# Fitting a minibinder to a hydrophobic patch on VapC

A binder for this site on the bacterial ribonuclease VapC had to meet two kinds of chemistry at once. Nonpolar side chains, mostly on helices, lay beside arginines and a glutamate. Covering such a surface releases water from its greasy parts, but risks burying charges without partners.

Target sequence: MLDTNIASDLIRNPGGRAAGHLANRGVAGICISIMTAAELRYGAERRNSRRLSLEVDGFLARIEVMPFDQPADAAYGRLRAALTAAGTPIGPIGCLIAAHALALQARLVTDNVREFSRAPGLMIENWLA

Starting binder, 63 residues: EEVVRLSDLSAEEAQEAARRTYVEAEGGENPEILELLATDPGFAYFYLFLFVIEGNEIRVRRQ

Predicted complex (target, then binder):
Amino acid sequence: MLDTNIASDLIRNPGGRAAGHLANRGVAGICISIMTAAELRYGAERRNSRRLSLEVDGFLARIEVMPFDQPADAAYGRLRAALTAAGTPIGPIGCLIAAHALALQARLVTDNVREFSRAPGLMIENWLA
Amino acid sequence: EEVVRLSDLSAEEAQEAARRTYVEAEGGENPEILELLATDPGFAYFYLFLFVIEGNEIRVRRQ
């Protein structure tokens, strides 16, 4: 599962390091959360950019967008409670994405390794390292 | 024609390859996409990147 930062970088930098990782693997077995898709849509709307909207459309047509369904709600509840009890909260959208990856037993691809490594049981790759 | 990596393309080569790929693979029906491919090398590189991640090869004619 790609996080929002990685997905945004793929769109901005098609010749970049993260793009190289995806080009080598292809899209098979790669997904994003509906939460990431929503953030990409918001980014295009906020910038009022028709070019970026077309880029987001093209990207989302080729990547599997996973719905946020059961058991991701239960995974979110457990994750947020654990992070709160540890005194190490993460951002609210990030917490939803991490819980989604946990529920799907998916590896999270992110450059925010420090933040997401706080999530127990979350497998992480960094395509911007 | 030769098979190339995305990083090996000039801006002009990328725009030509992306336009050809869009017409051949998808019918070339959206005039906004055609205009961006013609006027924006960054969009052309991104379009070819989408083609590559689907498992396809970029082909160019070099002289």
């Amino acid at each position: 599962m790609l996080d929002t930062n990685i997905a945004s970088d793929l769109i901005r930098n098609p010749g970049g390091r993260a793009a190289g990782h995806l080009a080598n693997r292809g899209v098979a077995g790669i997904c994003i959360s509906i939460m990431t898709a929503a953030e990409l849509r918001y980014g295009a709307e906020r910038r009022n950019s028709r070019r970026l909207s077309l880029e987001v459309d093209g990207f989302l047509a080729r990547i599997e967008v996973m719905p946020f369904d059961q058991p991701a709600d239960a995974a979110y509840g457990r994750l947020r409670a654990a992070l709160t009890a540890a005194g190490t909260p993460i951002g609210p959208i990030g917490c939803l994405i991490a819980a989604h990856a946990l529920a799907l037993q998916a590896r999270l691809v992110t450059d925010n390794v420090r933040e997401f490594s706080r999530a127990p049981g979350l497998m992480i790759e960094n395509w911007l390292a | 024609e030769e098979v190339v990596r995305l990083s090996d393309l000039s801006a002009e080569e990328a725009q030509e390859a992306a336009r050809r790929t869009y017409v051949e693979a998808e019918g070339g029906e959206n005039p906004e996409i055609l205009e961006l491919l013609a006027t924006d090398p960054g969009f052309a590189y991104f379009y070819l990147f989408l083609f590559v991640i689907e498992g396809n090869e970029i082909r160019v004619r070099r002289q």

All structures and outcomes here came from a structure prediction model, and none was tested experimentally. Each round made one or more swaps in the current lead, the best design up to that point, and was judged against it.

## The binder's third helix and its surroundings

Round 1, F43->L, was predicted to bind worse. The binder's F43 had rested against target L54 and E55, whereas the leucine variant had no reliable docking position. Leucine is also hydrophobic, so the ring's size or flat face probably mattered.

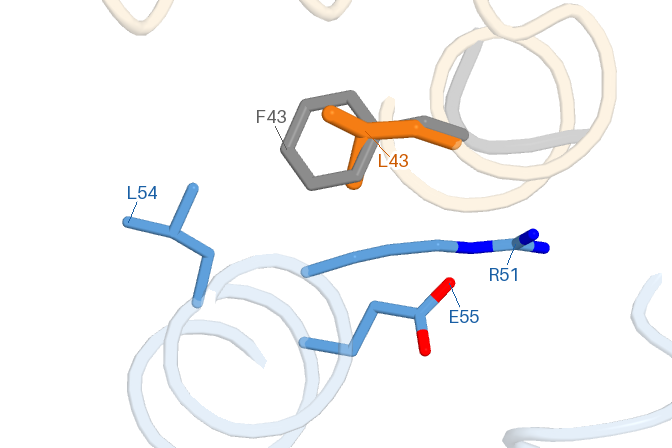
F43->L near target R51, L54 and E55, with the old side chain gray, the new one orange and target residues blue. Dashes in these pictures mark polar contacts in a single prediction; the text follows the consensus of the predictions, so the two can differ.

In round 2, E32->R/F43->S/I53->E was far inferior by the score. Binder E32 had formed a salt bridge with target R50, F43 had covered target L54, and I53 had lain against target L22 and V27. The variant could not be placed confidently. Charge repulsion and lost nonpolar contact were both plausible causes, but their shares could not be separated.

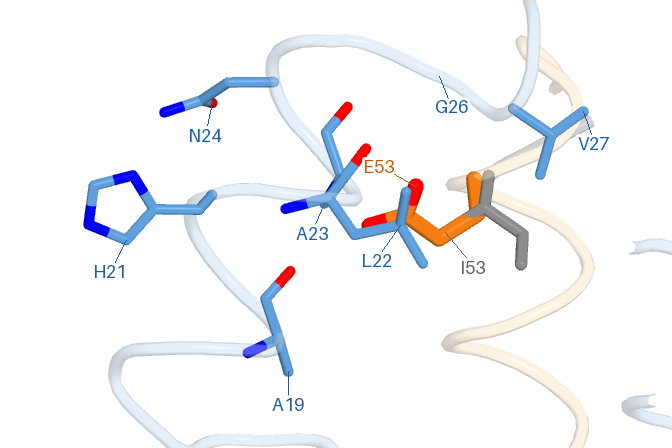
I53->E near target L22, A23 and V27, with the variant overlaid on the earlier pose.

Round 3, E12->A, left the score about the same. Neither side chain at this first-helix position touched the target consistently, which probably explained the indifference. The swap was not kept.

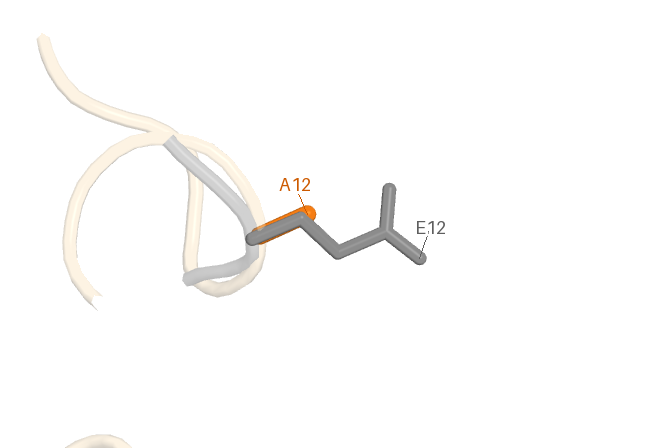
E12->A, with no target residue close enough to draw.

Round 4 combined L6->W/E32->K/F49->Q, and predicted binding was much worse. Binder L6 had touched target P14, E32 had paired with target R50, and F49 had sat among target L10, P14, A19 and L22. No dependable arrangement emerged for the variant. Added bulk, a reversed charge and a polar group in nonpolar surroundings could each have contributed.

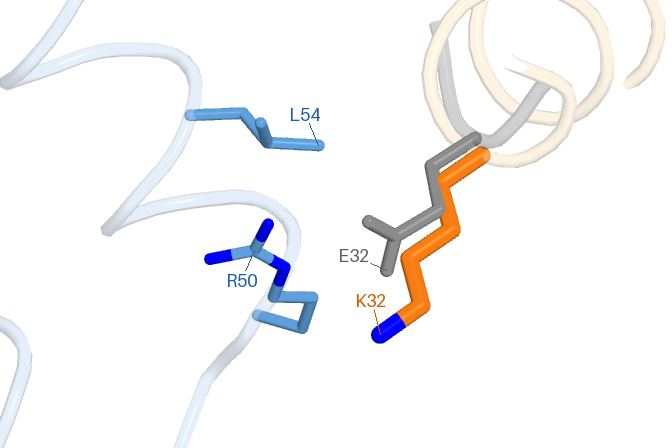
E32->K near target R50 and L54, with the variant overlaid on the earlier pose.

With G42->Y, round 5 was inferior by the score. The binder's glycine had only grazed target R51, and the tyrosine variant's placement was uncertain. A large ring may not have fitted where there had been no side chain.

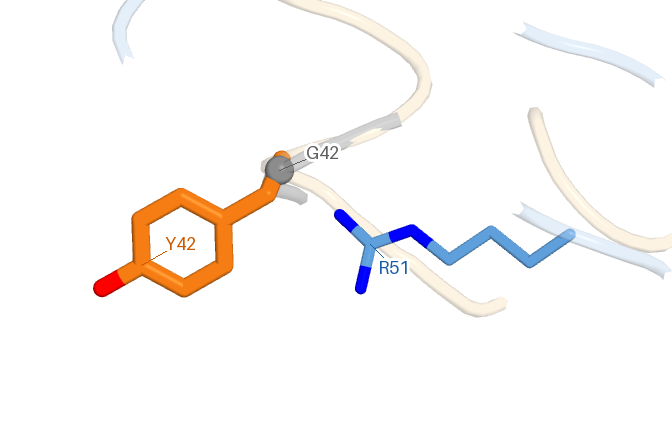
G42->Y beside target R51.

Round 6 made F49->S alone and was predicted to bind far worse. Phenylalanine had filled the space among target L10, P14, A19 and L22; with serine, the model found no convincing complex. A small hydroxyl-bearing side chain could hardly cover that surface, suggesting that this ring was an anchor.

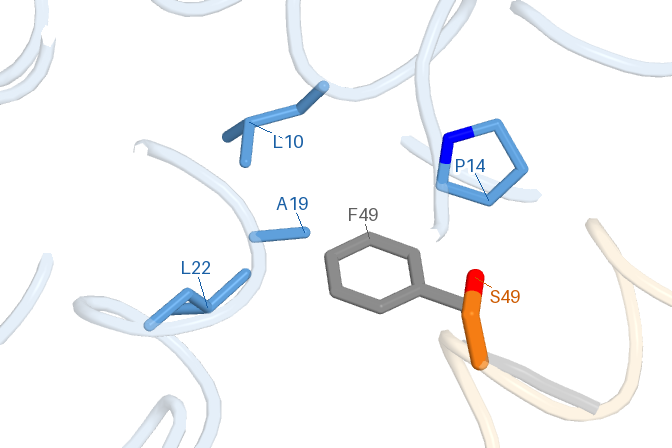
F49->S among target L10, P14, A19 and L22.

## Around target R62 and the G15 loop

In round 7, L50->W gave worse predicted binding. Leucine had contacted target G58, F59 and R62. Tryptophan gave up G58, kept the others, reached target L10 and L22, and hydrogen-bonded to R62 through a backbone contact.

The neighbors shifted too. Binder F46 and F51 gained target G58, and F51 also met R62. However, binder E26 lost its salt bridge to R62, F46 left target P14, and F49 left target L10. The larger ring apparently won its contacts by disturbing a better overall fit.

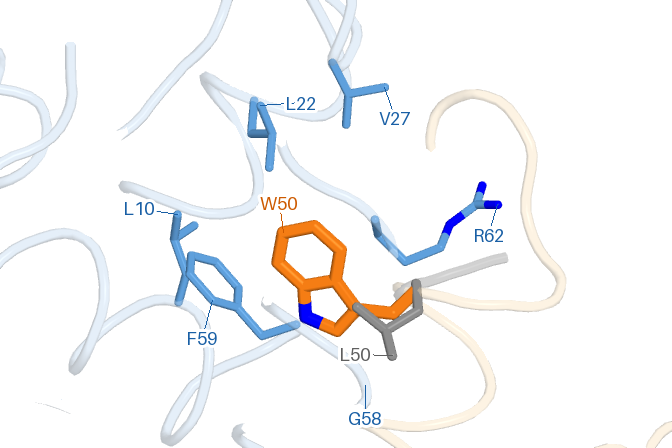
L50->W near target L10, L22, G58, F59 and R62.

The swaps of round 8, E26->M/I53->K/E54->K, proved far inferior by the score. Binder E26 and E54 had both formed salt bridges with target R62, while I53 had covered target L22 and V27. The variant had no trustworthy binding mode. It removed both acids and brought positive charges near an arginine and a nonpolar patch, though no single swap could be blamed.

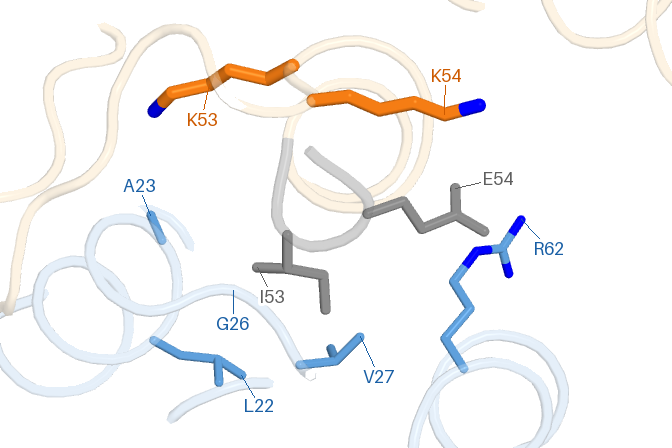
I53->K/E54->K near target L22, V27 and R62, with the variant overlaid on the earlier pose.

Round 9, S7->N, was predicted to bind better and became the current lead. Serine in this binder loop had made no lasting contact, whereas asparagine hydrogen-bonded to the backbone of target G15. Its longer amide side chain probably reached a partner that serine could not.

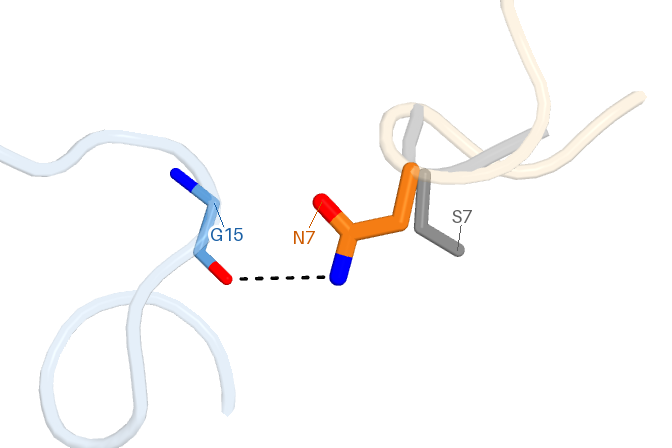
S7->N beside target G15.

For I53->M in round 10, the prediction was worse binding. Both residues touched target L22 and made a backbone-to-backbone hydrogen bond with target V27. Methionine, however, traded the packing against V27 for target F59 and R62. Compact, branched isoleucine seemed to suit this spot better than a flexible chain.

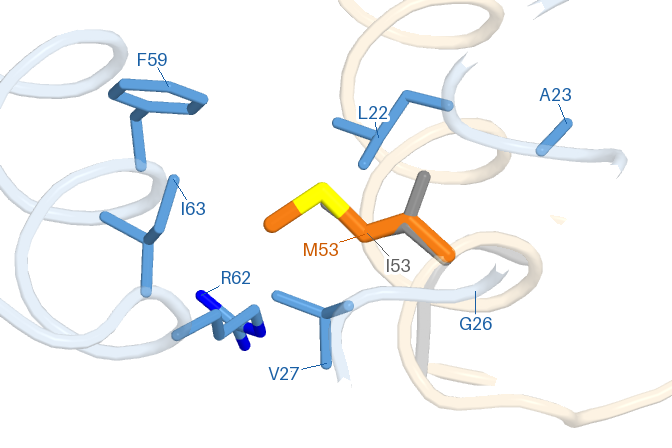
I53->M near target L22, V27, F59 and R62.

Round 11, F46->S/Y47->A/L50->E, came out far inferior by the score. Binder F46 had contacted target I11, P14 and E55, Y47 had brushed target R62, and L50 had lain across target G58, F59 and R62. The variant's position was unresolved. Together the swaps stripped much of the third helix's hydrophobic face, a likely explanation that singled out none of them.

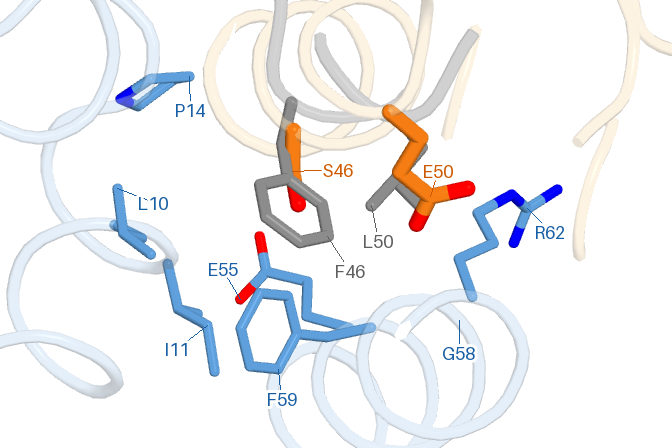
F46->S/L50->E near target I11, P14, E55, F59 and R62, with the variant overlaid on the earlier pose.

E54->A, in round 12, was predicted to bind worse. The binder's glutamate had leaned on target R62 and formed a salt bridge with it; alanine made no persistent contact. The arginine evidently benefited from this acidic partner even with binder E26 available.

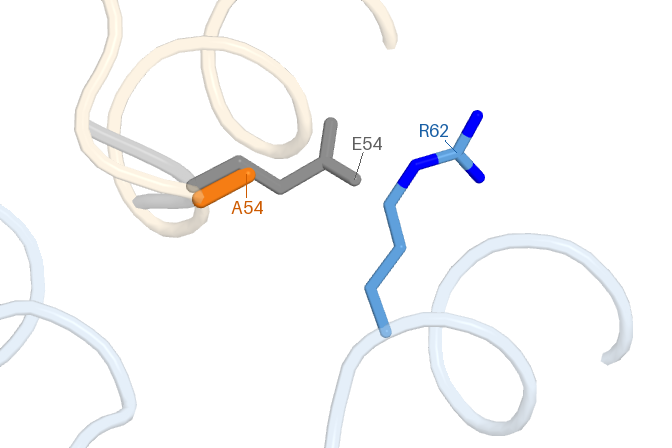
E54->A beside target R62.

## The second helix, facing target R50 and R51

Round 13 tried E32->S, which was far inferior by the score. Serine still touched target R50, but a hydrogen bond replaced the glutamate's salt bridge. The size of the loss suggested that this position needed a negative charge, and perhaps glutamate's reach, beyond mere polarity.

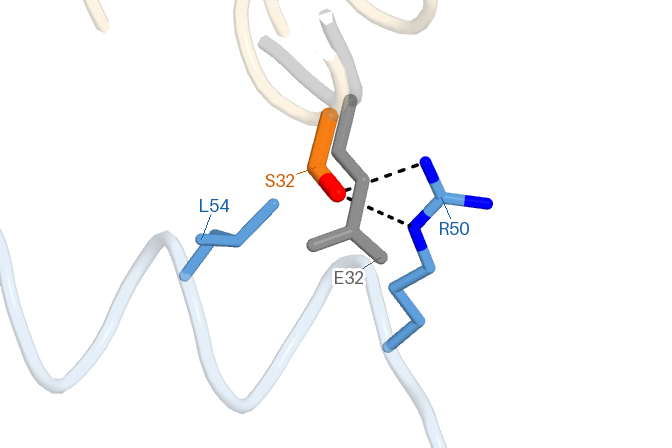
E32->S near target R50 and L54.

In round 14, L36->E was predicted to bind much worse. Leucine had rested against target R51, and the glutamate variant could not be docked with confidence. An acid beside arginine might look attractive, but R51 already paired with binder D40. Position 36 more likely served to cover the nonpolar part of the arginine's side chain.

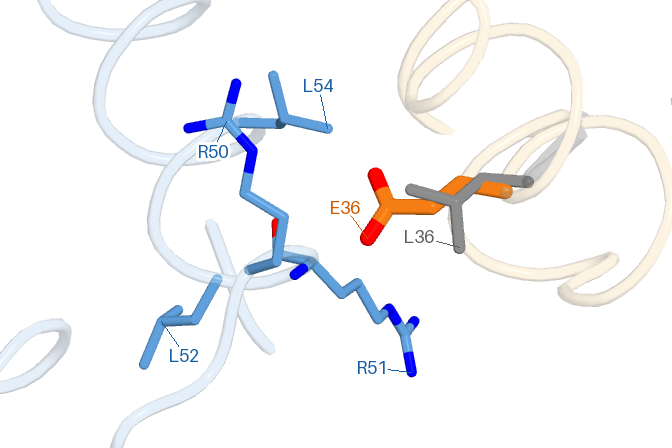
L36->E near target R50, R51 and L54, with the variant overlaid on the earlier pose.

## The rim and the binder's first two helices

Round 15, Y45->R, was superior by the score and was carried forward as the current lead. Tyrosine and arginine alike only skimmed target P14, so the contacts did not explain the gain.

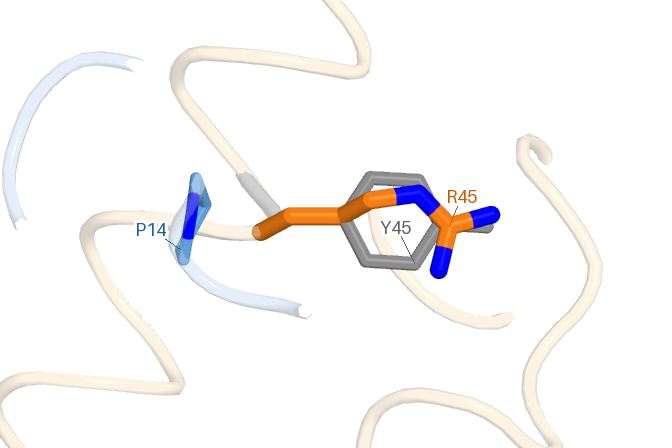
Y45->R beside target P14.

With T21->V, round 16 showed essentially no change in predicted binding. Neither threonine nor the similarly shaped valine engaged the target steadily, and T21 was retained.

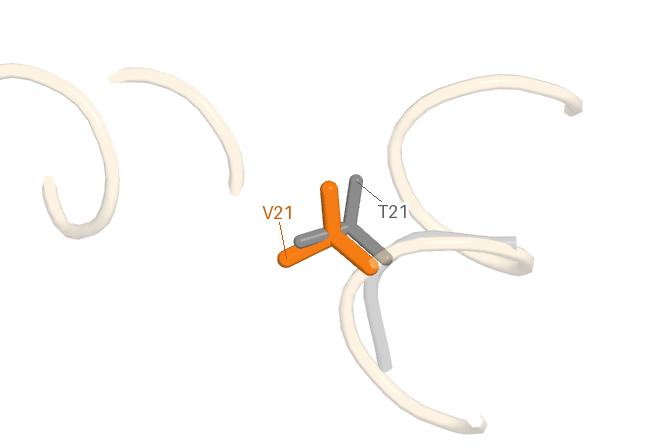
T21->V, with no target residue near enough to show.

V23->I in round 17 also scored about level with the current lead. The binder's position 23 lacked regular target contact with either residue, so the extra carbon apparently offered nothing. The swap was dropped.

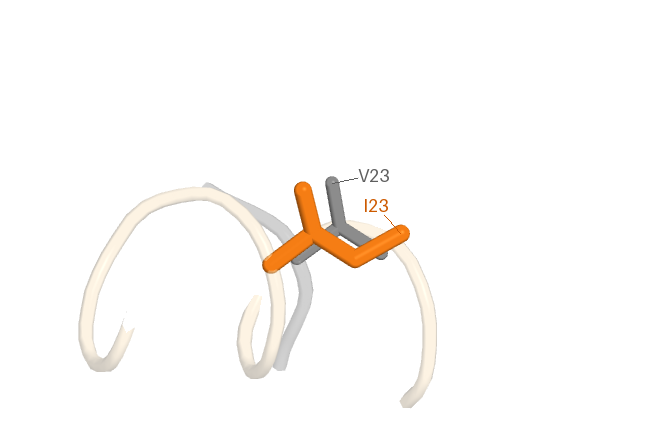
V23->I, with no target residue within drawing range.

Round 18, Q15->M/L36->F/N56->Q, was predicted to bind better, and all three swaps were kept. Binder positions 15 and 56 had no stable target contact before or after. Phenylalanine at 36 kept leucine's contact with target R51 and added target L54, while binder F46 gained target L10. Broader nonpolar coverage was a plausible reason, but no variant isolated L36->F, so the credit belonged to the combination.

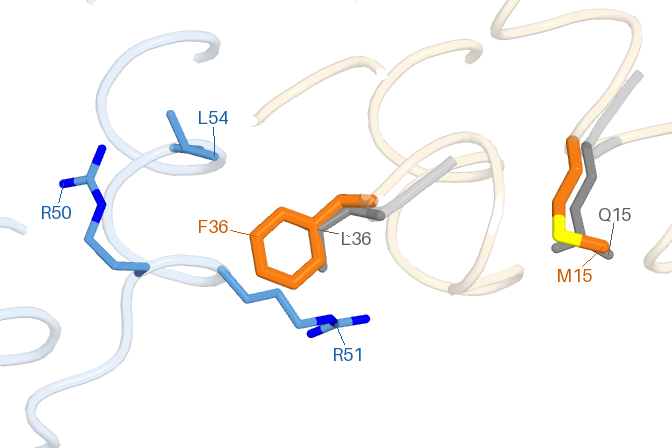
L36->F/Q15->M, with target R50, R51 and L54 drawn.

## The assembled interface

The best design overall carried S7->N/Q15->M/L36->F/Y45->R/N56->Q. It was far superior to the starting binder by the score, and its interface was modelled with confidence.

Final sequence: EEVVRLNDLSAEEAMEAARRTYVEAEGGENPEILEFLATDPGFARFYLFLFVIEGQEIRVRRQ

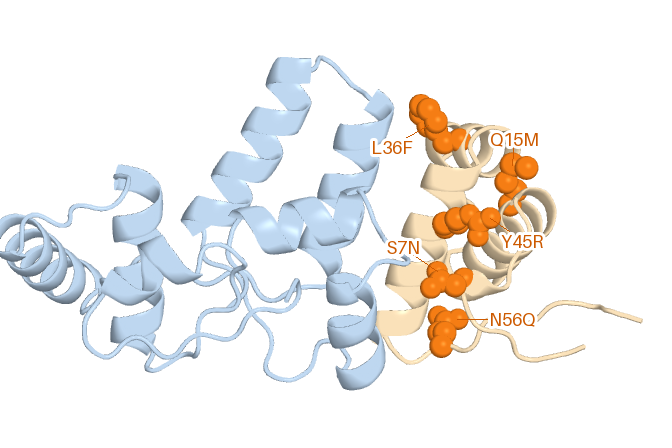
The whole final complex, with the target pale blue, the binder pale orange and side chains that differ from the start shown as orange spheres.

## What the target asked of a binder

The predictions favored a closely fitted hydrophobic face on the binder's third helix. They preferred aromatic rings at 49, among target L10, P14, A19 and L22, and at 43, over target R51, L54 and E55. Medium-sized aliphatic side chains suited positions 50 and 53: leucine against target G58, F59 and R62, and isoleucine against target L22 and V27. Binder F46 covered the middle of the patch, though it was never changed alone. Binder L6, I33 and V52 extended the nonpolar contact, as did leucine or phenylalanine at 36.

Around this face, the predictions favored acids paired with the target's arginines, most clearly binder E32 with R50 and E54 with R62. Binder D40 and E26 made further salt bridges, to R51 and R62, that were not tested individually. Asparagine at 7 supplied a hydrogen bond to the target's G15 backbone, and arginine at 45 was preferred for no visible reason.

The changes to avoid were shrinking the aromatic anchors, putting polar or charged groups on the hydrophobic face, removing the paired acids, and adding a bulky ring at 42 or 50. Nor did hydrophobicity alone suffice: the predictions favored side chains whose shape matched the surface beneath them.